Minibinder edits against a pyridoxamine 5'-phosphate oxidase N-terminal domain-containing protein

The target is a pyridoxamine 5'-phosphate oxidase N-terminal domain-containing protein from Bacteria candidate phyla.

Target sequence: MALNKSEITKLLSKEQLVYIATVKQNGNPHIAPIWFVYHQGKIYFETDKTTVKFGNIKRHNRIALCFSGKPGYIIEGSVEWWVEKEAPVPFRKLLWEKYGKDMDDSYITEKTYIFEVIPEKEMSWHYAPGWD

Starting minibinder, 87 residues: SFKPSLAEMRMILVMTQDDDDSVDVQIAKAEAAVAAQKAAGDGEDGDEELDDLQDYLEALLEMREAYRLIDAGDEEGAKKLVIRFLR

Predicted structure:
Amino acid sequence: MALNKSEITKLLSKEQLVYIATVKQNGNPHIAPIWFVYHQGKIYFETDKTTVKFGNIKRHNRIALCFSGKPGYIIEGSVEWWVEKEAPVPFRKLLWEKYGKDMDDSYITEKTYIFEVIPEKEMSWHYAPGWD
Amino acid sequence: SFKPSLAEMRMILVMTQDDDDSVDVQIAKAEAAVAAQKAAGDGEDGDEELDDLQDYLEALLEMREAYRLIDAGDEEGAKKLVIRFLR
């Protein structure tokens, strides 16, 4: 059974990591764990311009996100991105609110881009009791 | 709060590498690339490329240190480096 909006909001407020899939230049998949924030119904994340995932997205704007916890949630779609000062949200403040004791002032730099996830397909499910 | 186990931190690093070469081999390749770029010395474009190569090399050196701290069981030390690979 799919998650309702309240269950998705609860999941995204609690989960610490998401796994992002992107497409390499040769067509092979790339997958990496990232931090993220959930704000006003939208998922945001950051990566540096020098990362594999940024290069992949820039060439081919398609992603998938897998939230590995319980319940399960997968998003497929695209992204829009900005440098920090142009982003539509106060990303540094949001990140600090979620991860502040685990980050320092140097975590976001001039090489960092802020991404908004644009969902096109969503899949979610509950795990049956005792299946883990 | 974010409390990854040593095993989870190792997984993060392995996924970040996305490379069959060991981190030591990747460092050696990056060091060679830095040396080649310094020898070329080609102005402002070369300076920007050198800066990017040096940043890449620094990230690999941090990754090697993170593996060492994980192997040593130093959870807090390893975490301070590992979170840099979640961006």

All structures here are modeled, and every effect on binding is a prediction drawn from them rather than a measurement.

Round 1 makes the binder edits Val14→Ala and Thr16→Ser, and the predicted effect on affinity is beneficial. Both sit in helix 1, and neither original residue is in steady contact with the target. Ala14 stays clear, while Ser16 grazes target His30 and Val52. Nearby, the backbones of binder Met15 and Gln17 gain hydrogen bonds to target His30. Smaller side chains may let this stretch settle against the target, though neither edit can be credited alone. This variant becomes the parent, the design on which further edits are made.

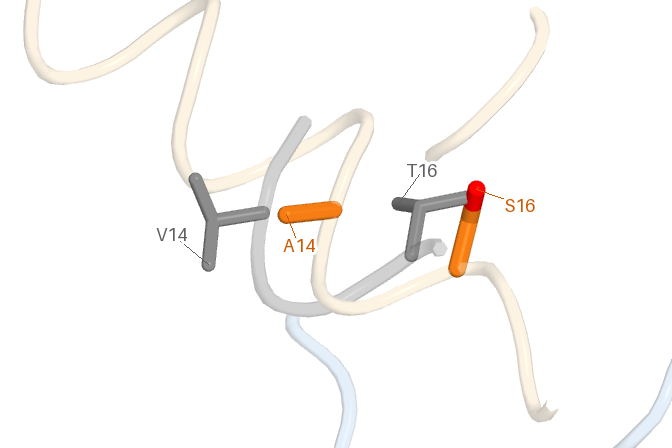
Val14→Ala and Thr16→Ser, with old side chains gray and new ones orange; target residues, blue in close-ups, are too distant to be drawn here. Each close-up shows one of several predicted models, with close polar atoms joined by dashes; only those that persist from model to model count as bonds in the text.

In round 2 the binder receives Ser5→Thr and Tyr56→Leu, and the predicted outcome is essentially no change in binding. Loop position 5 has no lasting target contact with either residue. In helix 3, Tyr56 only brushes target Thr50, and leucine loses that touch. Binder Asp18 also stops resting against target His30. These losses appear to cost little in this setting, and the parent is kept.

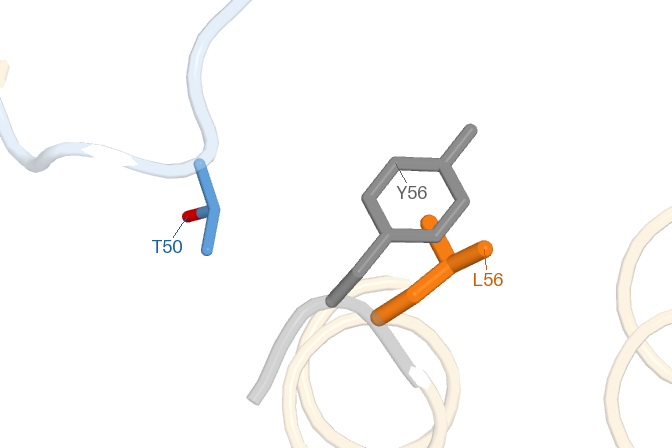
Tyr56→Leu beside target Thr50.

The round 3 variant, Phe2→Tyr with Asp51→Asn, shows poorer predicted binding. In the binder's N-terminal loop, tyrosine lies against target Leu17 and Trp35 as phenylalanine does, and keeps the backbone hydrogen bond to target Asp102. In helix 3, the neutral Asn51 gives up a salt bridge to target Lys111. The lost charge is a plausible cause, but so is a new hydroxyl near a hydrophobic patch. Neither edit is kept.

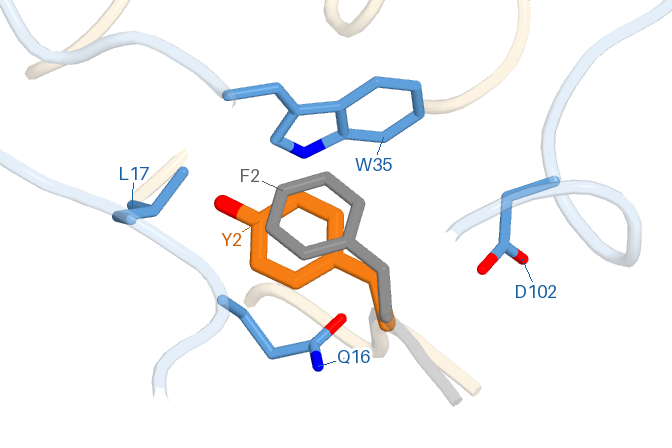
Phe2→Tyr with target Gln16, Leu17, Trp35 and Asp102.

The Glu76→Lys variant of round 4 is predicted to be a stronger binder than the parent. Neither residue at this helix 4 position holds a contact with the target. Binder Lys79 now packs against target Asp102, while a salt bridge from binder Asp52 to target Lys111 and a backbone hydrogen bond from binder Ile83 to target Tyr107 disappear. The contacts do not clearly explain the gain, though a more positive helix 4 may suit the acidic stretch around target Asp102. Lys76 is carried forward.

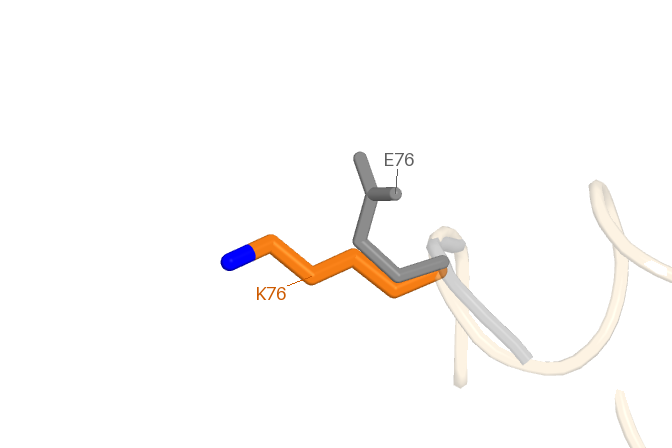
Glu76→Lys, with no target residue near enough to draw.

Round 5 tries Lys3→Asn, and the expected effect on affinity is detrimental. This binder loop position makes no stable target contact before or after. Elsewhere, binder Leu86 loses its backbone-to-backbone hydrogen bond with target Trp35, while binder Ile83 regains its bond to target Tyr107. Any effect seems indirect, and Lys3 stays.

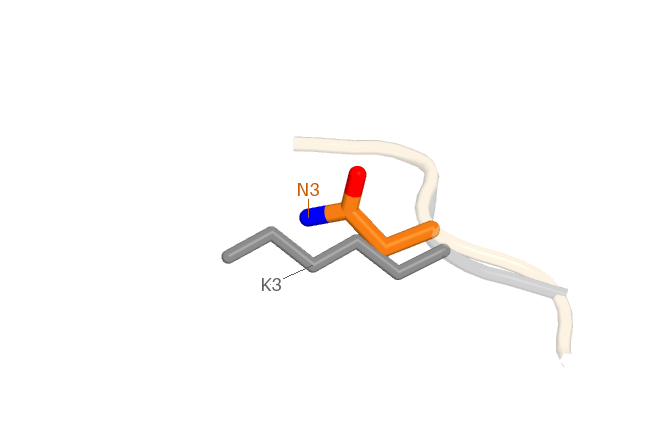
Lys3→Asn, with no target residue within drawing range.

Round 6 changes the binder by Asp18→Asn, and the outcome is a steep decline in predicted binding. Asp18, in the loop after helix 1, forms a salt bridge with target Lys24 and lies against target His30 and Val52. Asparagine keeps only the Val52 contact, and the backbone bonds from binder Met15 and Gln17 to target His30 go as well. Since the two side chains are similar in size, the charge probably anchors this whole segment. The edit is dropped.

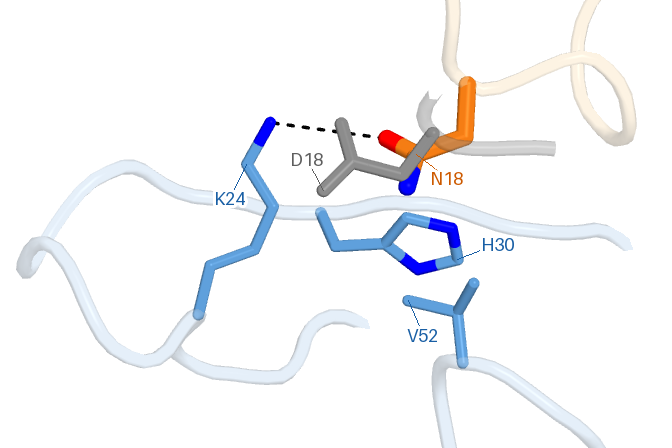
Asp18→Asn with target Lys24, His30 and Val52.

In round 7, the variant with Tyr56→Leu alone shows poorer modeled binding. In the current parent, Tyr56 rests against target Thr50, and leucine does not. Hydrogen bonds from binder Arg84 to target Ser106 and from binder Leu86 to target Trp35 are also lost. The firmer Thr50 contact may be why the edit costs more than in round 2, although that round also included Ser5→Thr. Tyr56 stays.

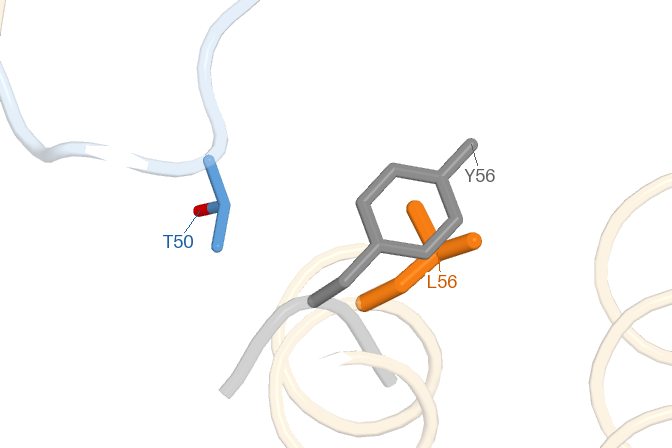
Tyr56→Leu next to target Thr50.

The Asp52→Trp variant of round 8 is expected to bind more strongly than the parent. In helix 3, Asp52 forms a salt bridge with target Lys49. Tryptophan instead lies across target Lys49 and Thr50 and hydrogen-bonds to the Lys49 backbone, while binder Asp51 and Asp55 take up salt bridges to that lysine. The binder thus appears to gain a broad packing surface while its neighboring acids take over the charge pairing. Trp52 joins the parent.

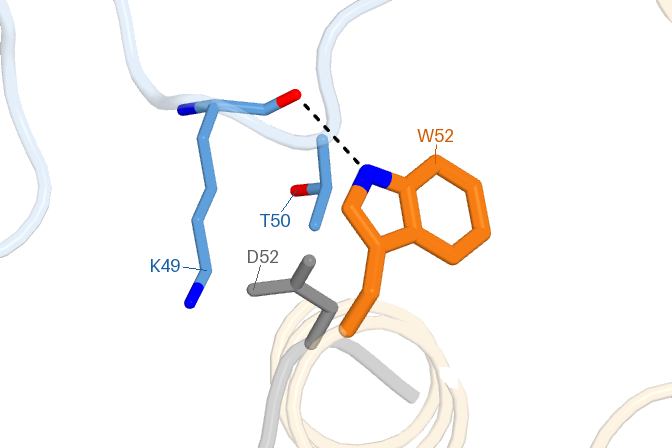
Asp52→Trp with target Lys49 and Thr50.

For Ile83→Arg in round 9, the computed effect on affinity is detrimental. Ile83, in helix 4, sits against target Trp35, Met103 and Tyr107. Arginine keeps those neighbors and adds a hydrogen bond to the backbone of target Asp102 and a salt bridge to target Asp104. The new polar contacts may not repay the cost of confining a flexible, charged side chain on a largely hydrophobic patch. Ile83 is retained.

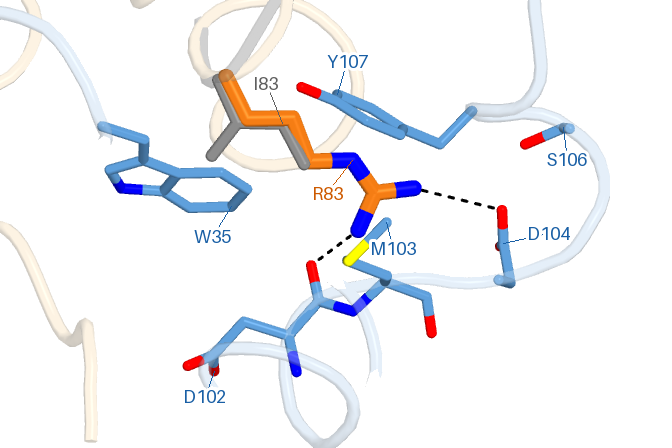
Ile83→Arg with target Trp35, Asp102, Met103, Asp104 and Tyr107.

Round 10 combines Asp18→Thr with Arg87→Lys, and predicted binding falls sharply. Thr18 loses the salt bridge to target Lys24, and the neighboring backbone bonds to target His30 vanish again. At the binder's C-terminus, Lys87 keeps arginine's contacts, including the salt bridge to target Asp48, and adds a hydrogen bond to target Thr112. The resemblance to round 6 points toward position 18, but the edits are not separated here. Both are dropped.

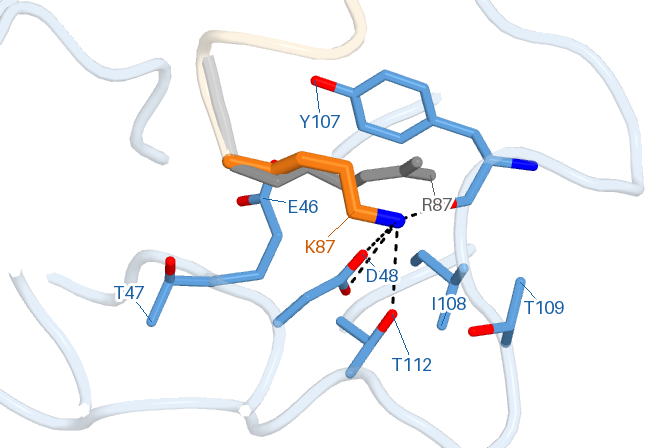
Arg87→Lys with target Glu46, Thr47, Asp48, Tyr107 and Thr112.

The Arg87→Asn variant of round 11 shows far poorer predicted binding. Arg87 lies against target Glu46 and Tyr107, pairs with target Asp48 and hydrogen-bonds to the Tyr107 backbone. Asn87 keeps the backbone bonds to target Thr47 and Lys53 and hydrogen-bonds to both acids, but loses the salt bridge and the bond to the Tyr107 backbone. This acidic site seems to call for both reach and positive charge. The parent is unchanged.

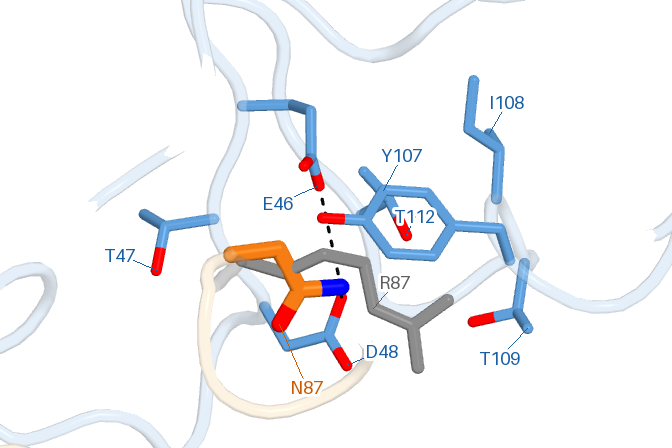
Arg87→Asn with target Glu46, Thr47, Asp48 and Tyr107.

The round 12 variant, Tyr56→Ala with Ile83→Val, is predicted to be a much weaker binder than the parent. Ala56 still touches target Thr50, though it has far less surface to offer. Val83 keeps target Trp35 and Tyr107 and gains a backbone bond to the latter, but no longer reaches target Met103. Thinner packing at either site or both could explain the drop. Neither edit is carried forward.

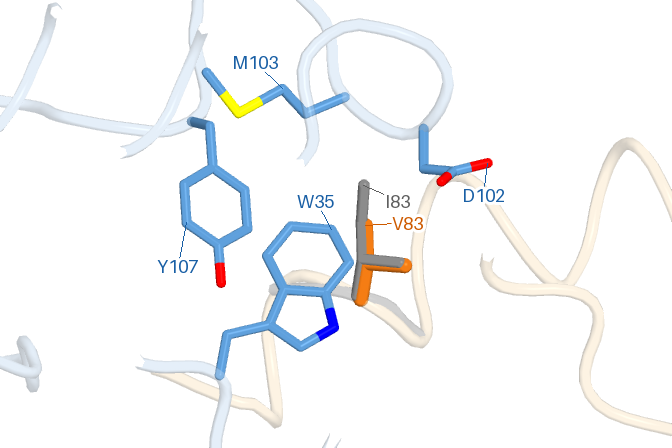
Ile83→Val with target Trp35, Asp102, Met103 and Tyr107.

Round 13 tries Met15→Phe, and the predicted effect on affinity is strongly detrimental. In helix 1, Met15 fits against target Tyr19, Ile31, Ala32 and Pro33. Phenylalanine loses the Tyr19 contact and the backbone hydrogen bond to target His30. A rigid ring probably cannot follow this surface as the flexible methionine does, so Met15 stays.

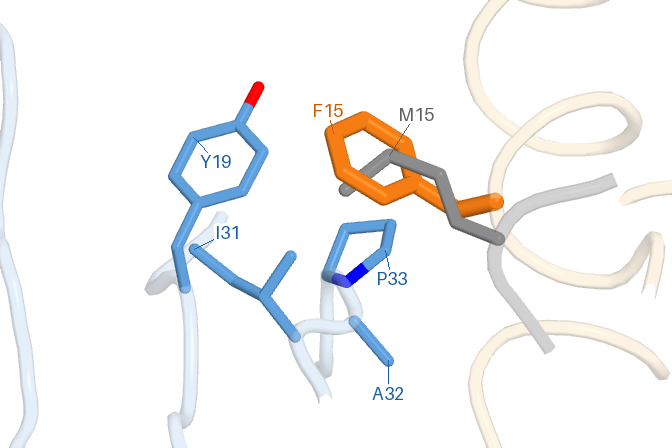
Met15→Phe with target Tyr19, Ile31, Ala32 and Pro33.

In round 14 the binder receives Leu86→Val, and the modeled outcome is a decline in binding. Leu86, at the end of helix 4, nestles among target Leu17, Pro33, Ile34 and Trp35. Valine keeps the backbone bond with Trp35 and most of the packing, but loses Pro33, plausibly because it is shorter and branches closer to the backbone. The edit is not kept.

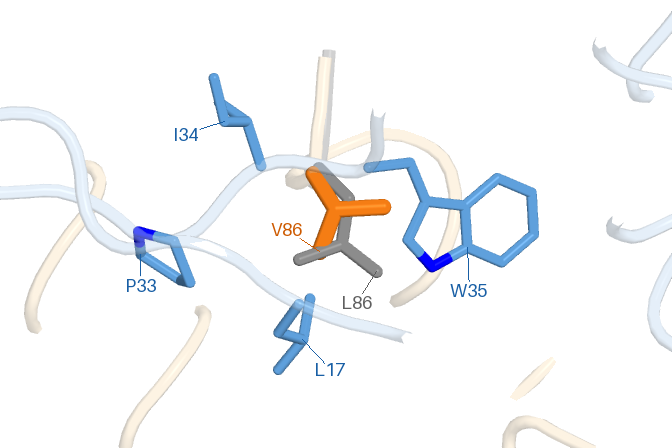
Leu86→Val with target Leu17, Pro33, Ile34 and Trp35.

The round 15 variant, Ser16→Asp with Arg87→Lys, shows poorer computed binding. Asp16 gains a salt bridge to target Lys53. Lys87 still touches target Asp48 but, unlike in round 10, forms no salt bridge with it. Lysine may hold this site less reliably than arginine, or aspartate may fit poorly at the end of helix 1; the pair leaves this open. The parent stands.

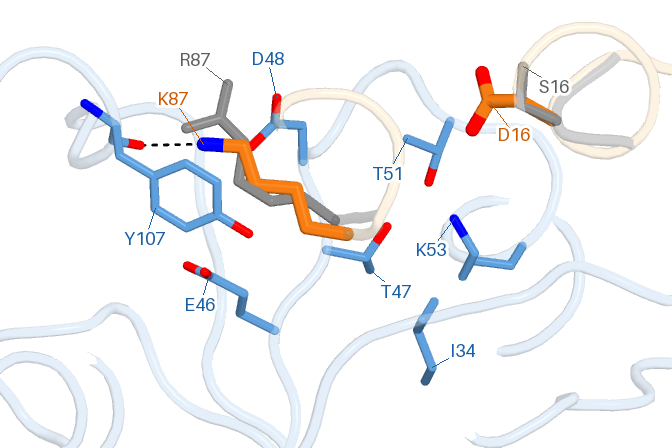
Ser16→Asp and Arg87→Lys with target Glu46, Asp48, Lys53 and Tyr107.

The Leu86→Ile variant of round 16 is expected to bind much more weakly than the parent. Like valine, isoleucine loses target Pro33 while keeping the other contacts. Both branch at the beta carbon, which suggests that leucine's shape matters more than its size. The contacts do not explain why isoleucine costs more than valine. Leu86 is retained.

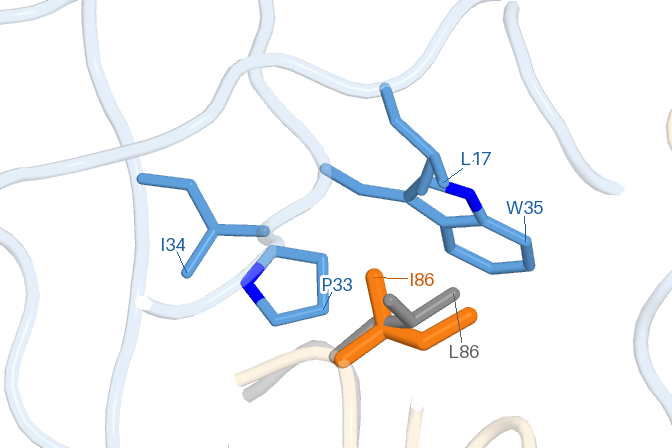
Leu86→Ile with target Leu17, Pro33, Ile34 and Trp35.

The best design overall is the one from round 8, carrying Val14→Ala, Thr16→Ser, Asp52→Trp and Glu76→Lys. It is predicted to bind far better than the starting design, and its interface is modeled with confidence.

Final sequence: SFKPSLAEMRMILAMSQDDDDSVDVQIAKAEAAVAAQKAAGDGEDGDEELDWLQDYLEALLEMREAYRLIDAGDEKGAKKLVIRFLR

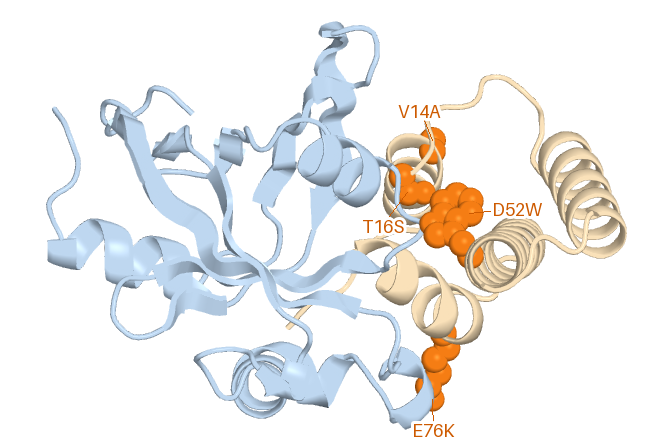
The final complex, with the target pale blue, the binder pale orange and side chains that differ from the start as orange spheres.

The predictions favor a binder with closely fitted hydrophobic side chains: flexible Met15 against target Tyr19 and Ile31 through Pro33, Leu86 reaching target Pro33 as well as Trp35, and Ile83 spanning target Trp35, Met103 and Tyr107. They also favor charged anchors, with an acid at binder position 18 for target Lys24 and arginine at position 87 for target Asp48. On helix 3, they favor the large aromatics Trp52 and Tyr56 over target Lys49 and Thr50, with nearby acids pairing to target Lys49 and Lys111. Away from the main contacts, they prefer binder Ala14 and Ser16 as a pair, and lysine at positions 3 and 76. They disfavor neutralizing either anchor, phenylalanine at 15, beta branching at 86, arginine at 83 and, less consistently, a smaller side chain at 56.